The chemical problem at this site was how to cover greasy side chains that lie among arginines and exposed backbone, spread over both helices and loops. The target was an AraC family transcriptional regulator from Desulfovibrionales, possibly a single domain of it, and the binder was a 65-residue minibinder. All structures and outcomes here were computed, and none was tested at the bench.

Target sequence: MGKTPTNRQVRFWRDPDLPGVEVRRSSYREEAFRPHVHDAYSLGFIEHGRTTFELEGGRHVATAGQLVFIGPGLAHACNPDPDSDMAYTMFYVAPAWLTATARELFGPEAEPPRFPDPVVDDGPLAERLRALQTAIADNADRLEKETLLVQLLAEAVSRHGAPGPVSGPERGPAPRPAGRDAVRAVRDYLAAHLAEKVSLDELAEAASLSRCHLLRVFQAATGLPPHAYQNQLRVDLGKRLLAQGLPVSRVAAETGFADQAHFTRVFRQFTGATPGQYLAGGRS

Starting binder: MFIDLSEDFKDFEEVKEKFKKGFKENGVDFDEFLEGLKEFLNKYKEFRKYYFELFDLFLKYEEEQ

The predicted pose of the binder on its target:
């Protein structure tokens, strides 16, 4: 009796804000995958079920709640448990992203990371992967999606990546930049470009820090990631524009949100009320 | 260099205490920290999983200055 793949549901997304990243969401019953190879790193989360796969001559088991890391160019075949519903989300990430991450962390001579333990338990990292999936699905701002991706990769590489070659030449001491100056530069940049689409690379350049370090330094100093700080500034402007009587759709556009629904969602997140409720509360 | 690369370390708690001591004794700035962190983690690769814990340790030290 042959098995068929007809019960599979597979969806793919490629977000233009995240070049070199493809998201796959799959669910199926009783199906084995054929062996395959990817040009990209595979970073996955098992939503439900259990699967066994071979990688580099070893046999590995992944179950619900676990993360899966497979390097590029490695052949693998997944064999889902025939008695369970299997579902997972997989990020296929171009090697350039992982190489840049390793070099930001460990120096310019770091090689692309390997993942010697392809199945890991890491709840906080799984939360980052799921947050990125949600941000992509919700068409979040570029800065938010880039932030989540960079955080995911930096933590995956540092906690689970295999070391590369020793870093290159030693650098002498440099003049001390203050972390406060970097944070101020980011705040000033976001304020000056409030309604514009801002990239993480633009912020890193303004701060004179790598993306990974910028995100950590800014979060520590302000309590917020840069995209949330930007949204706070946008909501503050939105309150002023609403008070001037502008229609909500125009306020959304003038504060830099893609549409009114997005503005309303963020406005509620920061104020606890919709724009309409906010205006009603202010009529006294 | 605020951390002695000729030592052996028993566990991460010892590494943490040595970093804290090195920060206080040397008055380490951000660039000095980053360079030392990279050198340390390239030699003691088993501690790479603590990258951001060590980074946060420095940020707390810097805030207290």

The binder met the target through its second helix, its third helix and the loop between them. Each mutant was made from, and compared with, the best design up to that point, called the parent sequence.

## Mutant 1: positions 34 and 52

With L34S+F52Y, the binder was predicted to bind the target far less readily. In the parent sequence, Leu34 on the second helix rested against target His213, and Phe52 on the third lay against target Leu105, Ala154 and Arg216. The mutant could not be placed reliably. Both substitutions brought a hydroxyl into a packing contact, which may have been costly, but their effects could not be separated.

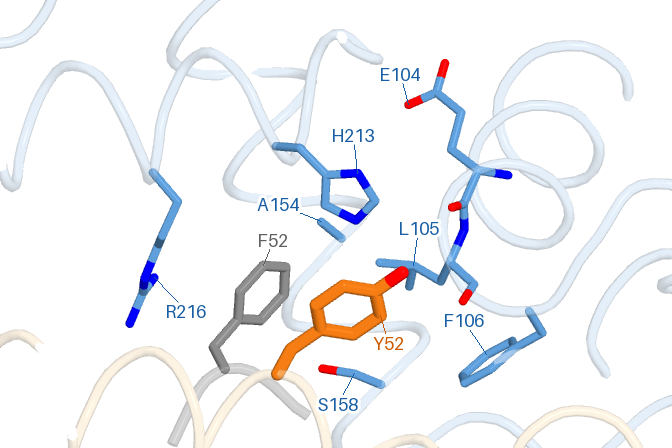
F52Y overlaid on the parent's pose near target Leu105, Ala154 and Arg216, with the old side chain gray, the new one orange and target residues blue. Throughout, dashed lines are the polar contacts of just the one model drawn; only those that persist from model to model count as bonds in the text.

## Mutant 2: positions 49 and 52

Much weaker binding was computed for K49R+F52A. Lys49, in the binder's loop, had lain along target Arg159 and made a backbone-to-backbone hydrogen bond with Ser158. No dependable pose emerged. Arginine preserved the charge whereas alanine removed an entire ring, so lost packing at position 52 seemed the likelier cause.

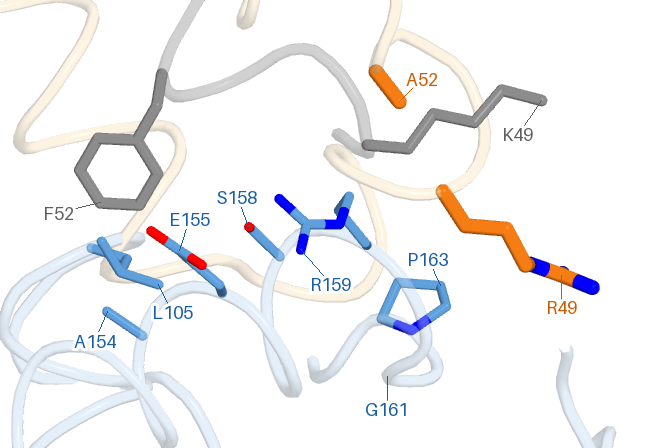
F52A and K49R overlaid on the parent's pose, near target Leu105, Ala154, Ser158 and Arg159.

## Mutant 3: positions 31 and 34

D31L+L34I left the predicted affinity about level with the parent sequence. Asp31, on the second helix, had only grazed the target loop from Ala174 to Pro177, and leucine found no lasting contact. Ile34 met target His213 as Leu34 had, suggesting that either aliphatic shape would serve. Neither substitution was kept.

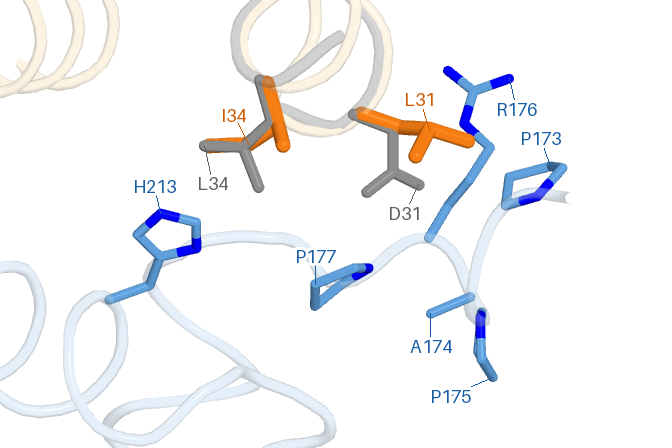
D31L and L34I, with target Ala174 to Pro177 and His213.

## Mutant 4: positions 34 and 52

Introducing L34N+F52M sharply decreased the predicted affinity, and the model settled on no clear binding mode. Asparagine put a polar amide where leucine had touched target His213. Methionine remained hydrophobic but lacked the flat, rigid face that Phe52 had offered target Leu105 and Ala154. Either change could have been responsible.

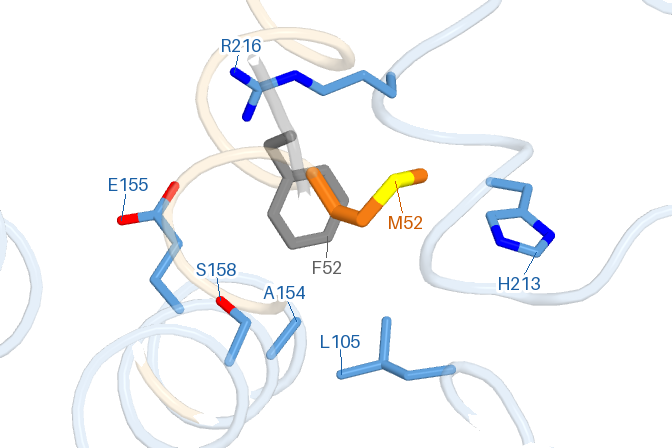
F52M overlaid on the parent's pose, near target Leu105, Ala154 and Arg216.

## Mutant 5: positions 49 and 51

Given K49R+Y51K, the mutant was expected to fall far short of the parent sequence in binding. Tyr51, on the third helix, had packed against target Leu105 and Phe106 while hydrogen bonding to the Leu105 backbone and to His213. The mutant's placement was uncertain. A flexible, charged lysine probably could not fill both roles, although K49R was never tested alone.

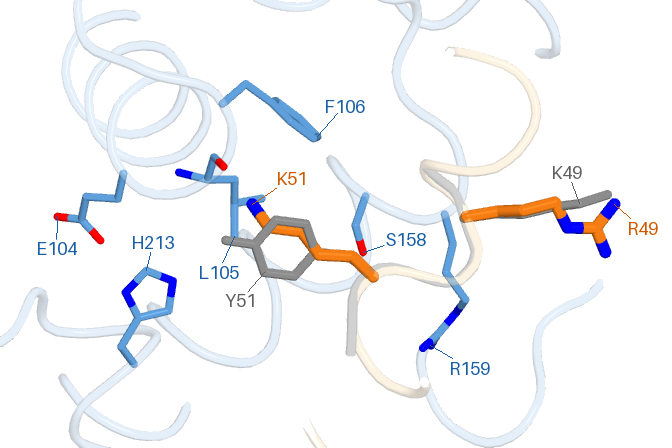
Y51K and K49R overlaid on the parent's pose, near target Leu105, Phe106, Arg159 and His213.

## Mutant 6: positions 45 and 49

The model indicated that K45P+K49D strengthened the interface. The contacts did not explain the gain: Pro45 only brushed target Pro163, where Lys45 had packed, and Asp49 stayed against target Arg159 but lost the backbone hydrogen bond to Ser158. Proline may have stiffened the binder's loop, and removing two positive charges may have suited an arginine-rich site. This mutant became the parent sequence.

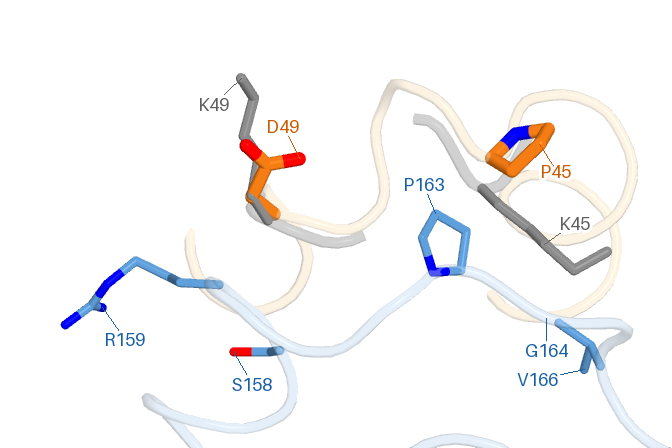
K49D and K45P, with target Ser158, Arg159 and Pro163.

## Mutant 7: positions 38 and 45

Carrying K38L+P45Q, the binder was predicted to engage the target much less readily, and no trustworthy pose was found. Lys38, on the second helix, had reached target Phe106, and Pro45 had sat lightly by target Pro163. Leucine may have been too short for that reach, or glutamine may have loosened the loop.

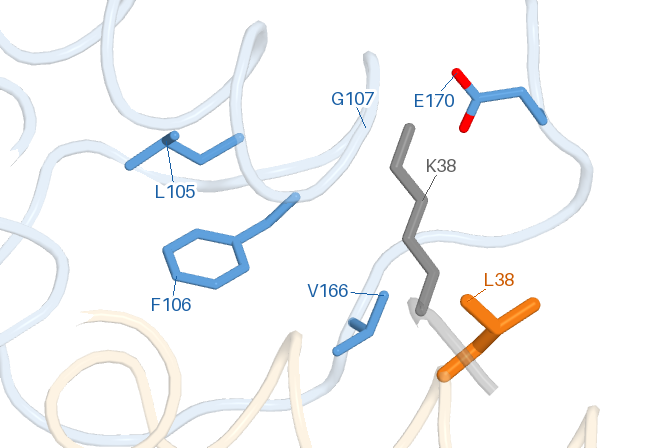
K38L overlaid on the parent's pose, near target Leu105, Phe106 and Gly107.

## Mutant 8: positions 41 and 59

For L41Y+L59F, computed binding was far weaker. Leu41, on the second helix, had made no persistent target contact, while Leu59, on the third, had fitted against target Arg216, Val217 and Ala220. The resulting complex was poorly defined. The larger rings might have crowded the interface at position 59 or disturbed the binder's own packing at 41.

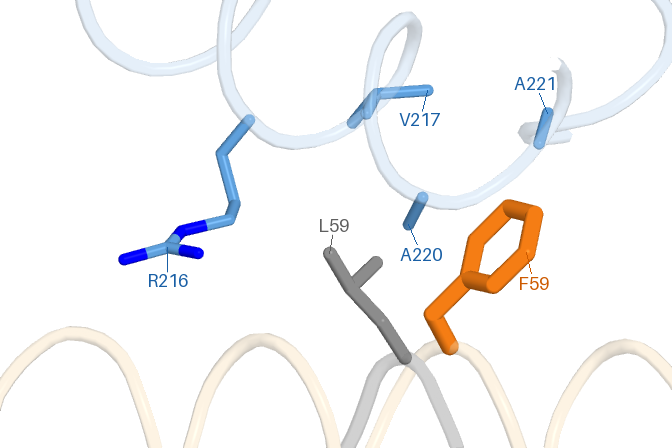
L59F, with target Arg216, Val217 and Ala220.

## Mutant 9: positions 38 and 49

K38Y+D49Y raised the predicted affinity relative to the parent sequence. Tyr38 took over the lysine's contact with target Phe106. Tyr49 lay against target Arg159, and the backbone hydrogen bond to Ser158 returned. Aromatic rings pair well with both phenylalanine and arginine, so either tyrosine could have contributed. Both were carried forward, together with Pro45.

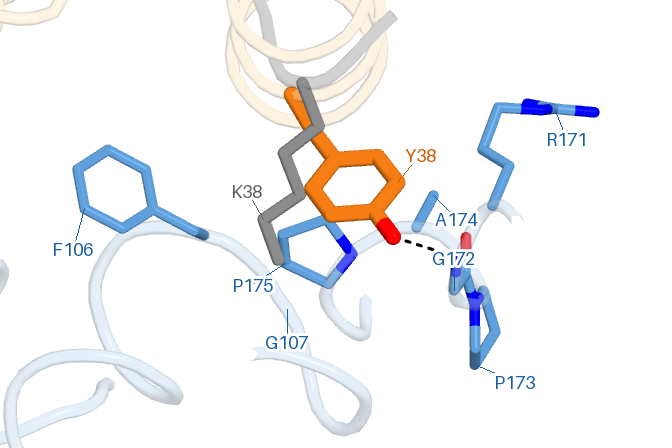
K38Y, with target Phe106, Gly107 and the stretch from Arg171 to Pro175.

## Mutant 10: position 55

Introducing F55A greatly decreased the modelled affinity. Phe55, on the third helix, had covered target His213, Arg216 and Val217, and alanine held none of these contacts. The binder's Tyr51 also lost its hydrogen bond to the target Leu105 backbone. As a lone substitution, this pointed directly to the ring, which apparently both filled space and helped seat the helix.

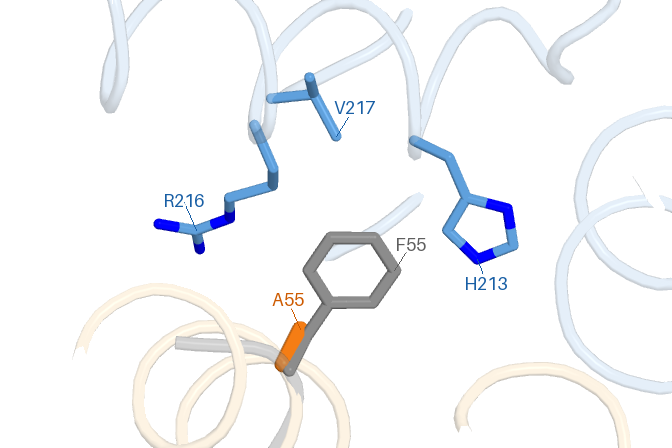
F55A, with target His213, Arg216 and Val217.

## Mutant 11: positions 35 and 55

The E35A+F55H mutant was expected to bind far more weakly than the parent sequence. Position 35, on the second helix, had no stable target contact before or after. His55 still touched target Arg216 but gave up His213 and Val217, suggesting that a smaller, more polar ring was a poor stand-in for phenylalanine.

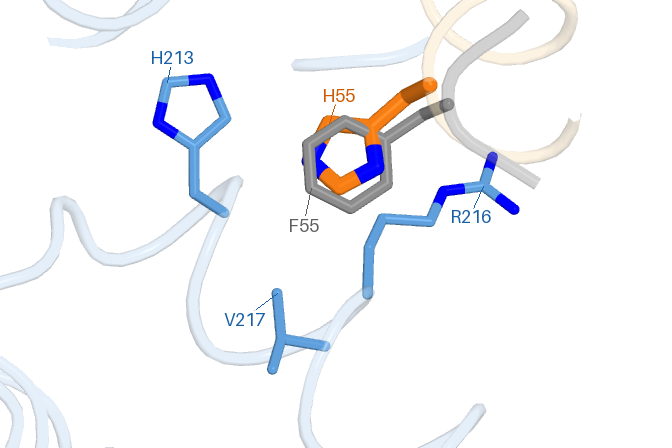
F55H, with target His213, Arg216 and Val217.

## Mutant 12: positions 35 and 38

According to the model, E35D+Y38D badly weakened the interface, leaving no credible pose. Glu35 had not been holding the target, but Tyr38 had packed against target Phe106. A short, charged aspartate would be a poor partner for that ring. Aspartate also favors helices only weakly, so two of them may have unsettled the second helix.

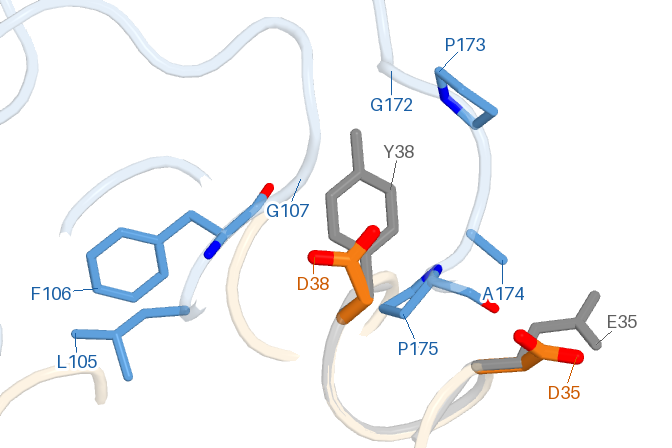
Y38D and E35D overlaid on the parent's pose, near target Phe106 and Gly172 to Pro175.

## Mutant 13: positions 49 and 51

With Y49H+Y51I, the binder was predicted to bind far less readily and could not be positioned with any certainty. Isoleucine had no hydroxyl to reproduce Tyr51's hydrogen bonds to target Leu105 and His213, and histidine offered target Arg159 a smaller ring than Tyr49 had. Position 49 had already accepted very different residues, making position 51 the stronger suspect.

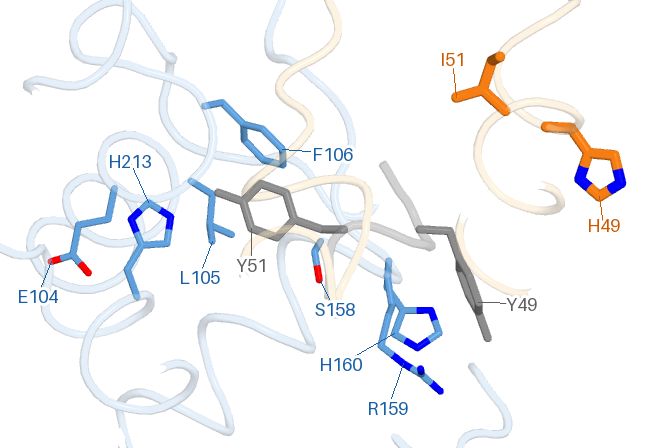
Y51I and Y49H overlaid on the parent's pose, near target Leu105, Phe106, Arg159 and His213.

## Mutant 14: positions 38 and 52

Weaker binding was computed for Y38W+F52A. Trp38 kept the contact with target Phe106, added Gly107, Pro108 and Pro173, and hydrogen bonded to the Leu105 backbone. The binder's Leu41 also reached Phe106. However, Ala52 merely skimmed target Arg216, abandoning Leu105, Ala154 and Glu155, and the binder's Tyr51 lost its Leu105 hydrogen bond and Phe106 contact. Tryptophan may have partly offset the missing ring or displaced Tyr51, so its own value remained unclear.

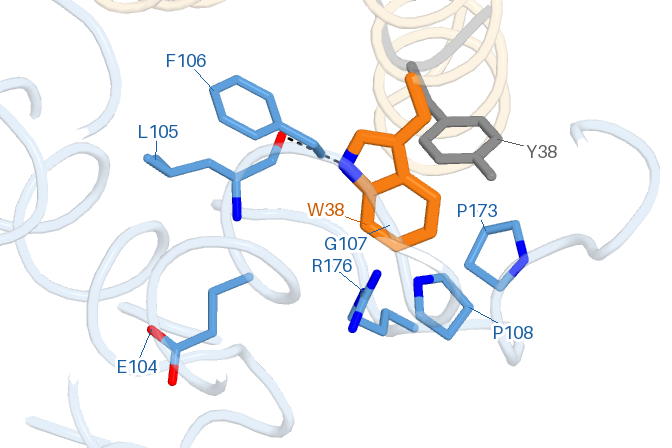
Y38W, with target Leu105, Phe106, Gly107, Pro108 and Pro173.

## Mutant 15: position 48

R48Q raised the predicted affinity far above that of the parent sequence. Arg48, in the binder's loop, had packed against target Phe106 and Pro163. Gln48 retained Phe106 and hydrogen bonded to the backbone of target Val157, Ser158 and Gly161. A compact, neutral amide probably suited the exposed backbone where this target helix ends. The binder's Tyr38 gained contact with target Val166, and Phe52 with Ser158, while Tyr49 lost its backbone hydrogen bond. The substitution was kept.

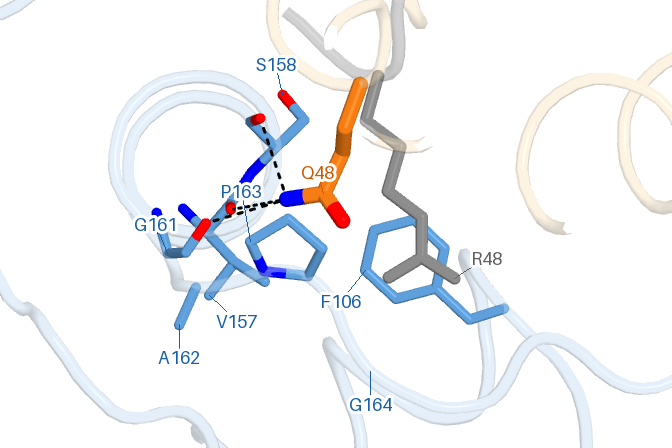
R48Q, with target Phe106, Val157, Ser158, Gly161 and Pro163.

## The final design

The best design overall carried K38Y+K45P+R48Q+K49Y relative to the start. It was predicted to bind far better than the starting binder, with a confidently modelled interface.

Final binder: MFIDLSEDFKDFEEVKEKFKKGFKENGVDFDEFLEGLYEFLNKYPEFQYYYFELFDLFLKYEEEQ

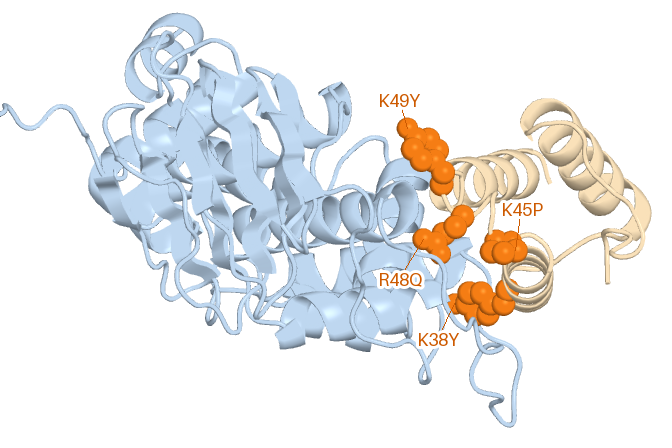
The whole final complex, with the target pale blue, the binder pale orange and the side chains that differ from the start as orange spheres.

## What this target wants

The predictions favored an aromatic core on the binder's third helix: Tyr51 packing and hydrogen bonding at target Leu105 and His213, Phe52 against Leu105 and Ala154, and Phe55 over His213, Arg216 and Val217. Beside it, the binder's Leu59 covered target Val217 and Ala220, and Asp56, never varied, formed a salt bridge with Arg216.

On the second helix, they favored leucine or isoleucine at position 34 and tyrosine at 38, facing target Phe106. In the loop, the clearest preference was glutamine at 48 to bond with target backbone. Proline at 45 and tyrosine at 49 were supported only in paired substitutions, and the latter's backbone hydrogen bond appeared dispensable.

The predictions argued against shrinking the core rings or making them more polar. They also disfavored mutants with small polar residues at 34, leucine or aspartate at 38, or added bulk at 41 and 59, though each of those came with a second substitution.